# Side-chain swaps in a nanobody against a *Desulfosarcina* WGR domain-containing protein

The target, a WGR domain-containing protein from *Desulfosarcina* (possibly a single domain): MTEIAAVKIKKPRQLSLFPEIICSAYLVATESPRSAFYRIWIEANAGLFMVCKESGGNDKVIDQRAWSFDSLEDARKLFDRKVKSKSNPDRKSPRKYTIVYNI

The starting nanobody, numbered sequentially like the target: QVQLQESGGGLVAAGGSLRLSCAASGNYSILIRMGWYRQAPGKERELVASILVFGLARYADSVKGRFTISRDNAKNTVYLAMASLKPEDTAVYYCAANDPDDRSINFGGEGNPDYWGQGTQVTVSS

Computed backbone of the complex, before any changes:
Amino acid sequence: MTEIAAVKIKKPRQLSLFPEIICSAYLVATESPRSAFYRIWIEANAGLFMVCKESGGNDKVIDQRAWSFDSLEDARKLFDRKVKSKSNPDRKSPRKYTIVYNI
Amino acid sequence: QVQLQESGGGLVAAGGSLRLSCAASGNYSILIRMGWYRQAPGKERELVASILVFGLARYADSVKGRFTISRDNAKNTVYLAMASLKPEDTAVYYCAANDPDDRSINFGGEGNPDYWGQGTQVTVSS
């Protein structure tokens, strides 16, 4: 009797057609020469949570970051920390961000 | 170990079109980012287009409006539809991908991919 060695292959996670936006924040630094902006949000689908961030100036995106989590709690912790850090009036950057919305 | 296999490269006249495909196989949970890079002779490898698992896409300025990245998550396959091709698009095109990560991924730049394909040649003749 011959055993066939099986290659273990993880099946891709089944995602529904549309991710859900869980929360979103938009911050601006109007005193900066290029009118800097910072946008961050959480997208969710089938238990996968993506924190996405875009930032830049003069209405052009210059930096784009993403993080993935298996729990909303961890994704939310990161989201809240980034918003708090950027909107902190004592931050060391000359760019002073004001929250336009946080929903 | 994840393997990425590109297909669809070849020789095409300027103004023409090609569609690249890249299928992932092996032991993985989900690839949160897939993308295409290219390297022309004597040049550094550069990002062409990148797409996150939920569909957010980014493009190099040189290909915006001409190239479209898409992915089929059920097949774990990424595509690059290339239109209005120019001789300057001649390069080896590499598929790349990232595992889930709670550290940041710069998905609009060089990214630091976890996996790379073997590359497929695209040659655009004048």
């Amino acid at each position: 009797m011959t055993e066939i060695a099986a290659v273990k292959i993880k099946k891709p996670r089944q995602l529904s057609l549309f991710p859900e936006i869980i929360c979103s924040a938009y911050l601006v630094a109007t005193e900066s020469p290029r009118s800097a902006f910072y946008r961050i949000w959480i997208e969710a689908n089938a238990g996968l949570f993506m924190v996405c961030k875009e930032s830049g100036g003069n209405d052009k995106v210059i930096d784009q970051r993403a993080w993935s989590f298996d729990s909303l709690e961890d994704a939310r912790k990161l989201f809240d920390r980034k918003v708090k850090s950027k909107s902190n009036p004592d931050r060391k950057s000359p760019r002073k961000y004001t929250i336009v919305y946080n929903i | 170990q994840v393997q990425l296999q590109e297909s669809g490269g070849g020789l095409v006249a300027a103004g023409g079109s090609l569609r690249l495909s890249c299928a992932a196989s092996g032991n993985y949970s989900i690839l949160i980012r897939m993308g295409w890079y290219r390297q022309a002779p004597g040049k550094e490898r550069e990002l062409v287009a990148s797409i996150l698992v939920f569909g957010l896409a980014r493009y190099a300025d040189s290909v915006k409006g001409r190239f479209t990245i898409s992915r089929d998550n059920a097949k774990n396959t990424v595509y690059l539809a290339m239109a209005s091709l120019k001789p300057e698009d001649t390069a080896v095109y590499y598929c790349a991908a990232n595992d889930p990560d709670d550290r940041s991924i710069n998905f609009g730049g060089e990214g630091n991919p976890d996996y790379w394909g073997q590359g497929t040649q695209v040659t655009v003749s004048s």

All structures and binding effects described here were computed, not measured.

## Step 1

The first swap put proline in place of Arg103, a residue in the binder's CDR3 loop that only grazed the target's Ala66 and Trp67. Its predicted effect on binding was strongly unfavorable. The variant had no reliable bound pose. Proline restricts the backbone and lacks an amide hydrogen, so it may have disturbed the loop, although losing arginine could itself have been responsible.

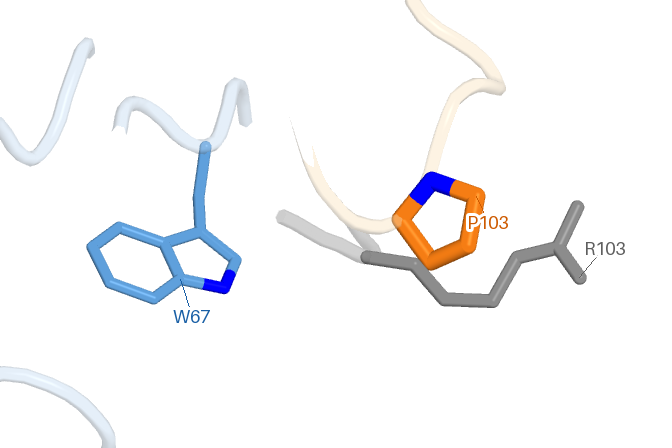
Proline in place of Arg103, overlaid on the earlier pose near Trp67, with the old side chain gray, the new one orange and target residues blue. The close-ups each come from a single predicted structure, whose polar contacts are dashed; a bond that most other predictions lack is treated as absent in the text.

## Step 2

Alanine was tried in place of Phe54, in CDR2. The ring had rested against the target's Leu15, Pro19, Glu43, Ala44, Asn45, Leu48 and Met50. In predicted binding, the running best, still the starting design, held a large advantage. No dependable pose emerged, probably because a methyl group could not cover this broad, partly nonpolar patch.

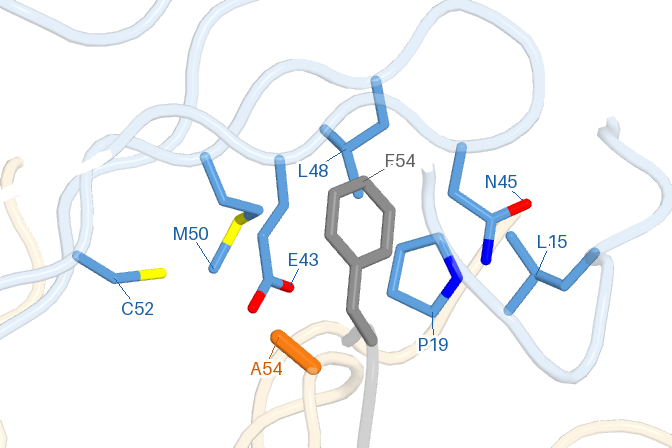
Alanine in place of Phe54, with the target's Leu15, Pro19, Glu43, Asn45, Leu48 and Met50.

## Step 3

Phenylalanine went in place of Arg103, with its light touch on the target's Ala66 and Trp67. The variant's affinity was estimated to be far below that of the running best. Its placement was uncertain. Since two very different replacements had fared alike, arginine's charge or flexibility seemed to matter more than its sparse contacts suggested.

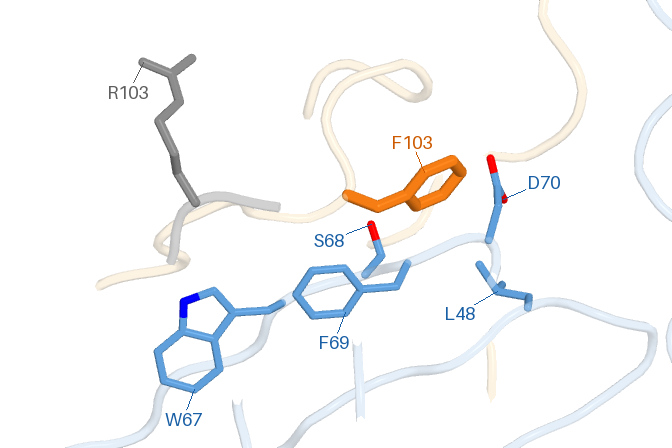
Phenylalanine in place of Arg103, overlaid on the earlier pose near the target's Trp67, Ser68, Phe69 and Asp70.

## Step 4

Glutamate was put in place of Ser104, a CDR3 residue that hydrogen-bonded to the target's Arg65 and lay against both Arg65 and Trp67. The swap was predicted to make the binder superior to the running best, and it was carried forward.

Glu104 formed a salt bridge with Arg65 and stayed against Trp67. Nearby, the binder's Asp101 paired with the target's Lys10, Arg103 took over Asp101's backbone hydrogen bond to Ser68, and Asp102 left Phe69. Both the new charge pairs and the loop's rearrangement may have contributed.

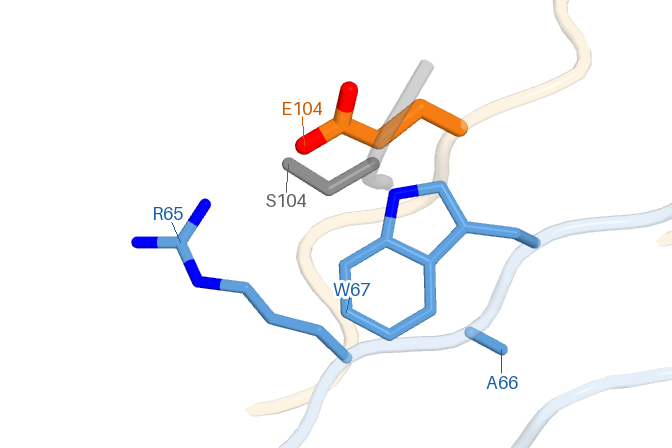
Glutamate in place of Ser104, with the target's Arg65, Ala66 and Trp67.

## Step 5

This step combined aspartate in place of Ser29, in CDR1, with histidine in place of Arg58, in CDR2. Ser29 shared a backbone hydrogen bond with the target's Arg13, while Arg58 just brushed Gln64. The pair's computed effect on binding was unfavorable.

Asp29 added a salt bridge to Arg13, and His58 hydrogen-bonded to Gln64. However, the binder's Ile32 and Val53 lost contact with the target's Leu48, and the Asp101–Lys10 bridge disappeared. These losses may have outweighed the gains, but neither swap could be blamed individually.

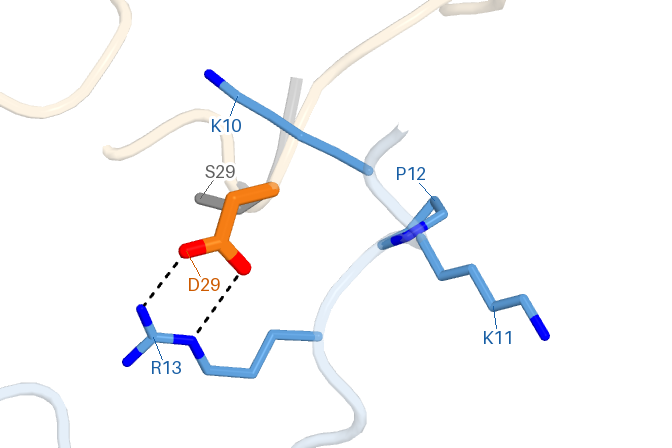
Aspartate in place of Ser29, with the target's Lys10, Lys11, Pro12 and Arg13.

## Step 6

Isoleucine was tested in place of Asn106, a CDR3 residue in marginal contact with the target's Gln64 and Arg65. Against this variant, the predicted advantage in binding went to the running best. Ile106 leaned on Arg65, and the binder's Ile105 on Ala66, so the added contacts did not explain the decline.

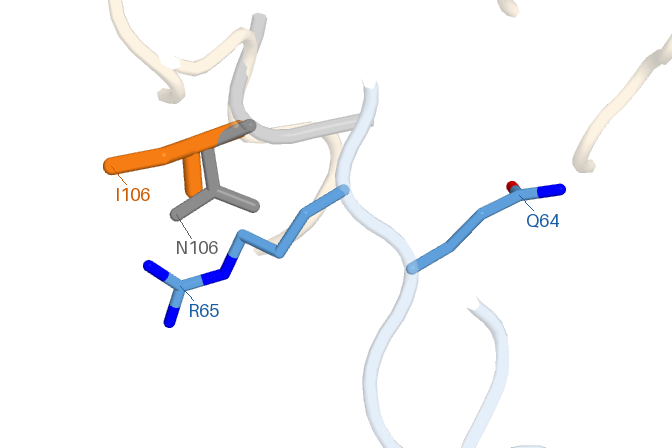
Isoleucine in place of Asn106, with the target's Gln64 and Arg65.

## Step 7

Tyrosine went in place of Arg103. In the running best, this arginine lay against the target's Ser68, hydrogen-bonded to it and formed a salt bridge with Asp70. The variant's estimated affinity was much lower than that of the running best. No trustworthy pose was found. Tyrosine can donate a hydrogen bond but offers no positive charge for Asp70, a lack it shared with proline and phenylalanine.

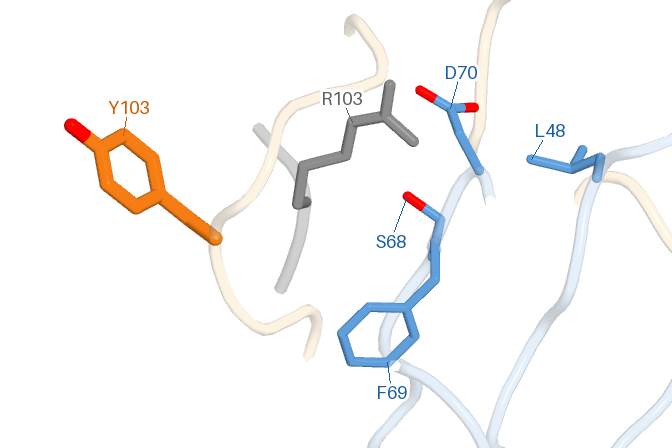
Tyrosine in place of Arg103, overlaid on the earlier pose near the target's Leu48, Ser68, Phe69 and Asp70.

## Step 8

Valine in place of Tyr28, in CDR1, was paired with alanine in place of Arg103. Tyr28 skimmed the target's Lys10 and Pro12, while Arg103 engaged Ser68 and Asp70. Together the swaps were expected to make the binder far inferior to the running best. The complex could not be modelled with confidence. Losing arginine was the likelier cause, given the earlier steps, though Val28's share remained unknown.

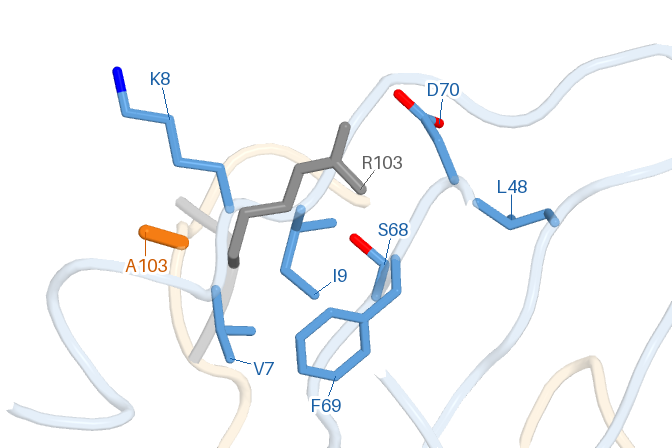
Alanine in place of Arg103, with target residues including Ser68, Phe69 and Asp70.

## Step 9

Aspartate in place of Ser29, the backbone partner of the target's Arg13, was next tried alone. Its predicted effect on binding was strongly unfavorable. With no reliable pose, there were no contacts to explain why it fared worse than it had alongside His58. Evidently, a nearby opposite charge did not guarantee a gain.

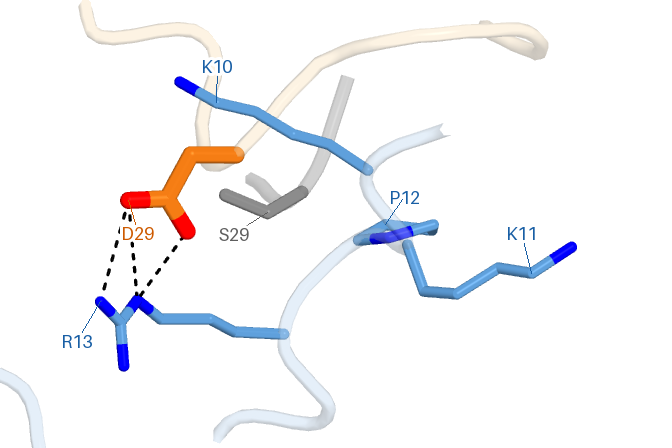
Aspartate in place of Ser29, beside the target's Lys10 through Arg13.

## Step 10

Leucine was put in place of Phe54, whose ring covered the patch around the target's Leu15, Leu48 and Met50. The computed comparison of binding favored the running best.

Leu54 kept most of the ring's partners but no longer reached Leu15 or Ala44. The binder's Ile32 also lost Leu48, and Val53 lost Met50. The milder decline than with alanine suggested that nonpolar bulk helped here and that the larger ring fitted best.

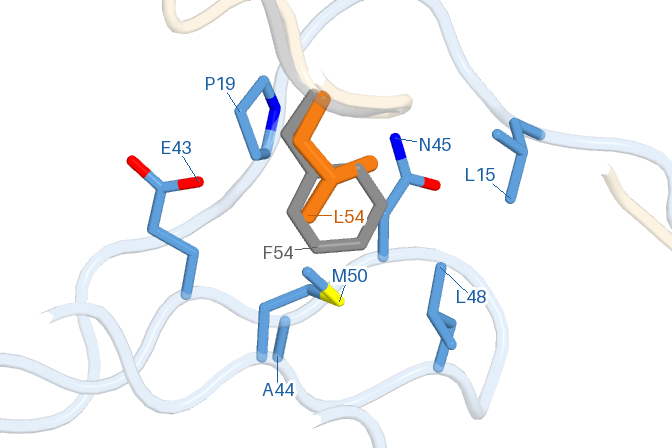
Leucine in place of Phe54, with the target's Leu15, Pro19, Glu43, Ala44, Asn45, Leu48 and Met50.

## Step 11

Tyrosine was tried in place of Arg58, which had only a glancing contact with the target's Gln64. The variant's affinity was estimated to be lower than that of the running best. Tyr58 made no closer approach to Gln64, while the binder's Asn106 and Phe107 settled against Arg65. These changes gave no clear reason for the loss.

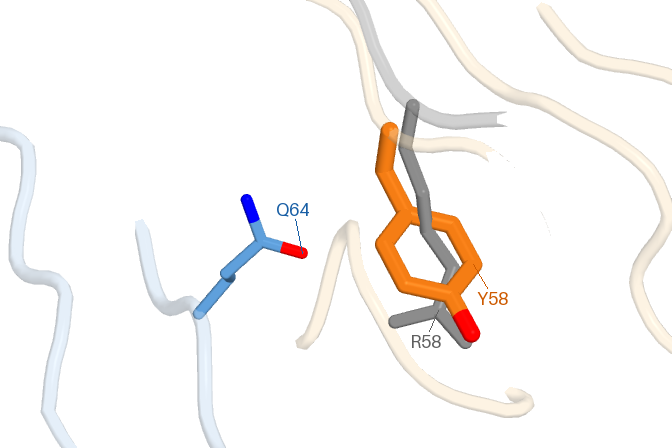
Tyrosine in place of Arg58, with the target's Gln64.

## Step 12

Phenylalanine in place of Tyr28 was combined with aspartate in place of Ser29. The tyrosine lightly touched the target's Lys10 and Pro12, and the serine bonded to Arg13 through the backbone. The pair was predicted to make the binder superior to the running best, and both swaps were kept.

Asp29 retained the backbone bond and added a salt bridge to Arg13, while Phe28 remained as peripheral as tyrosine had been. Because Asp29 alone had fared badly, its value apparently depended on its neighbor. The contacts did not reveal why removing a hydroxyl mattered, and Phe28 was never tested alone.

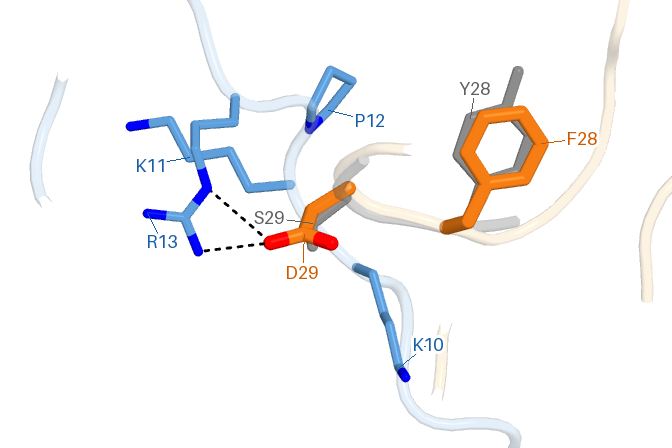
Phenylalanine in place of Tyr28 and aspartate in place of Ser29, with the target's Lys10 through Arg13.

## Step 13

Asparagine went in place of Phe54, on the patch around the target's Leu48 and Met50, together with phenylalanine in place of Pro113, a CDR3 residue without lasting target contact. The computed effect on binding was strongly unfavorable.

Asn54 hydrogen-bonded to Glu43 but touched only that residue and Met50. Neighboring nonpolar contacts also fell away, and Phe113 found no steady partner. The small, polar Asn54 was the probable cause, in line with alanine and leucine, although Phe113 could have contributed.

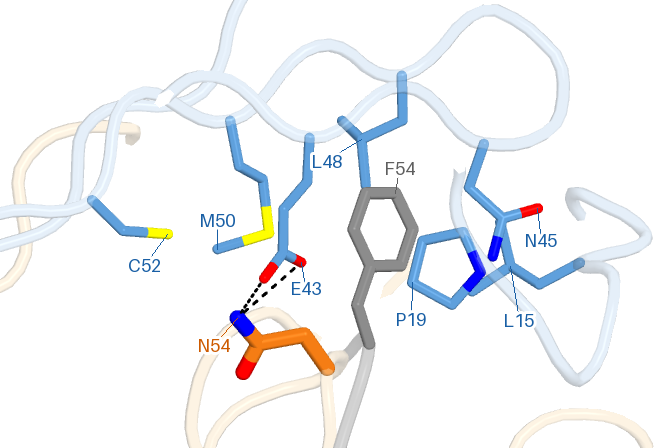
Asparagine in place of Phe54, with target residues including Leu15, Glu43, Leu48 and Met50.

## Step 14

Threonine was introduced in place of both Gly108 and Asn112, in CDR3. Gly108 shared a backbone hydrogen bond with the target's Gln64, whereas Asn112 had no stable partner. In predicted binding, the variant and the running best were roughly tied, and neither swap was kept.

Thr108 preserved the backbone bond and added hydrogen bonds to Asp63 and the Gln64 backbone. Thr112 stayed clear of the target. The new bonds may only have replaced ones made with water.

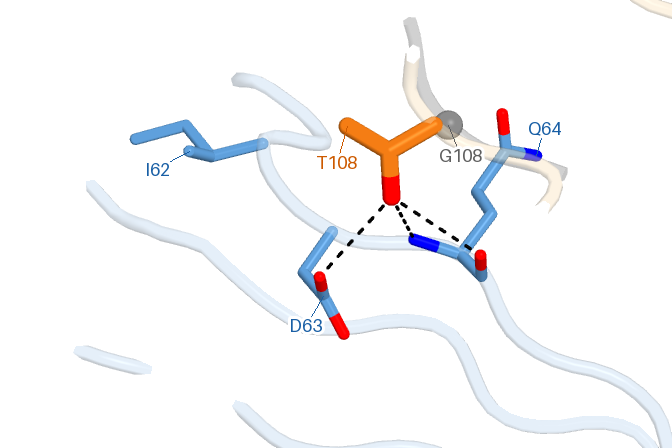
Threonine in place of Gly108, with the target's Ile62, Asp63 and Gln64.

## Step 15

Valine in place of Ile32, in CDR1, accompanied histidine in place of Arg58. Ile32 sat against the target's Leu48 and Met50, and Arg58 by now hydrogen-bonded to Gln64. The variant's estimated affinity was close to that of the running best, which was retained.

Val32 reached the same nonpolar partners, and His58 also bonded to Gln64. Each replacement seemed to preserve the old residue's role, though opposing effects could have cancelled.

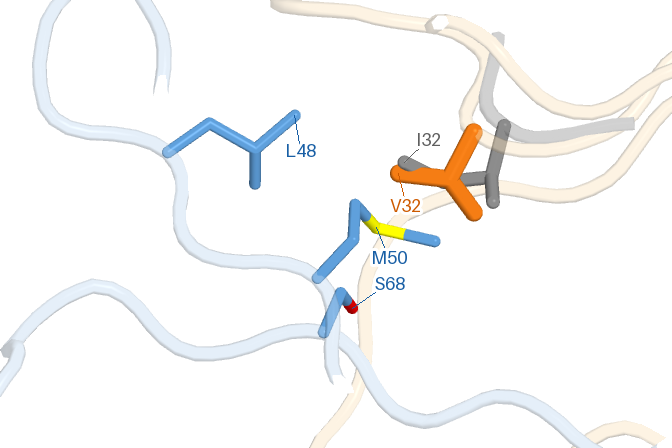
Valine in place of Ile32, with the target's Leu48, Met50 and Ser68.

## Step 16

Leucine was put in place of Phe107, a CDR3 residue that rested on the target's Gln64 and shared a backbone hydrogen bond with it. The swap was expected to make the binder superior to the running best, and it was carried forward.

Leu107 kept both interactions and also reached Arg65. The binder's Ala57 gained a hydrogen bond to Gln64, and Arg58 moved its bond from Gln64 to the backbone of Ile62. Against this, Glu104 and Gly108 lost hydrogen bonds, and Glu110 approached the like-charged Asp63 of the target. The smaller side chain may have let CDR2 settle closer to the target.

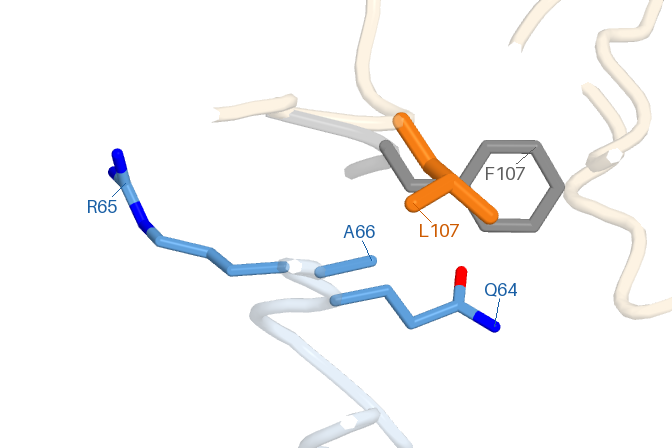
Leucine in place of Phe107, with the target's Gln64, Arg65 and Ala66.

## Step 17

Histidine in place of Asn27 was combined with asparagine in place of Asp29, both in CDR1. Asn27 hydrogen-bonded to the backbone of the target's Lys8 and Lys10, and Asp29 was salt-bridged to Arg13. The predicted effect on binding was strongly unfavorable.

His27 lost the bond to Lys10, and neutral Asn29 held Arg13 only through the backbone. In CDR3, the Asp101–Lys10 bridge and the Arg103–Ser68 backbone bond also disappeared. A weakened hold on the target's basic loop was a plausible cause, but the two swaps could not be separated.

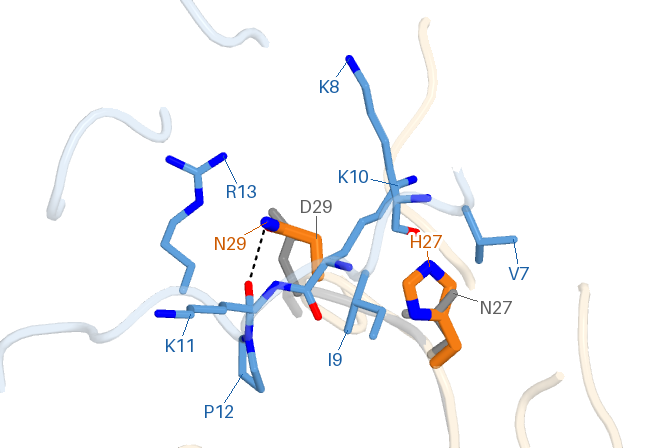
Histidine in place of Asn27 and asparagine in place of Asp29, with the target's Val7 through Arg13.

## The final design

The best design overall came from step 16 and carried Phe28, Asp29, Glu104 and Leu107. It had a confidently modelled interface and was predicted to bind far better than the starting nanobody.

Its sequence was: QVQLQESGGGLVAAGGSLRLSCAASGNFDILIRMGWYRQAPGKERELVASILVFGLARYADSVKGRFTISRDNAKNTVYLAMASLKPEDTAVYYCAANDPDDREINLGGEGNPDYWGQGTQVTVSS

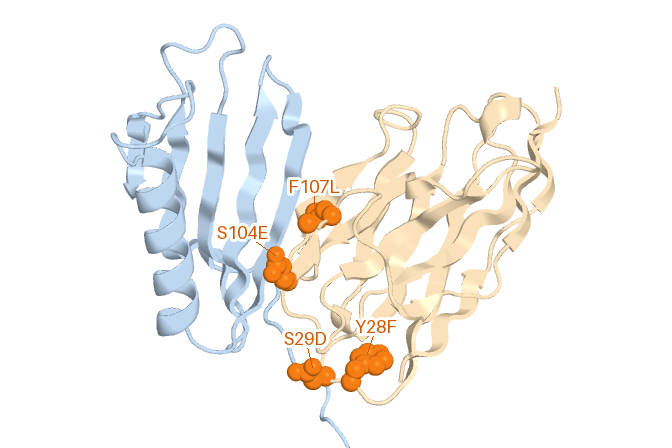
The final complex, with the target pale blue, the binder pale orange and side chains that differ from the start as orange spheres.

## What the target wanted from a binder

The predictions favored nonpolar cover for the target's Leu15, Leu48 and Met50. Phenylalanine at binder position 54 was central, supported by Ile32 and Val53, with Leu56 against the target's Trp41 and Cys52.

Along the target's strand from Gln64 to Ser68, they favored backbone hydrogen bonds from binder positions 103, 105 and 107. Position 103 called for arginine, which paired with Asp70, and leucine outdid phenylalanine at 107. Glutamate was preferred to serine at 104, although its bridge to Arg65 did not persist in the final model.

At the target's basic loop, the favored arrangement had Asn27 bonded to the backbone, Asp101 paired with Lys10 and Asp29 paired with Arg13. Aspartate at 29 brought a gain only alongside Phe28.

The predictions argued against replacing Arg103, putting a smaller or polar residue at 54, or introducing isoleucine at 106 or tyrosine at 58. They also cautioned against choosing a swap simply for its extra contacts, which repeatedly came without better computed binding.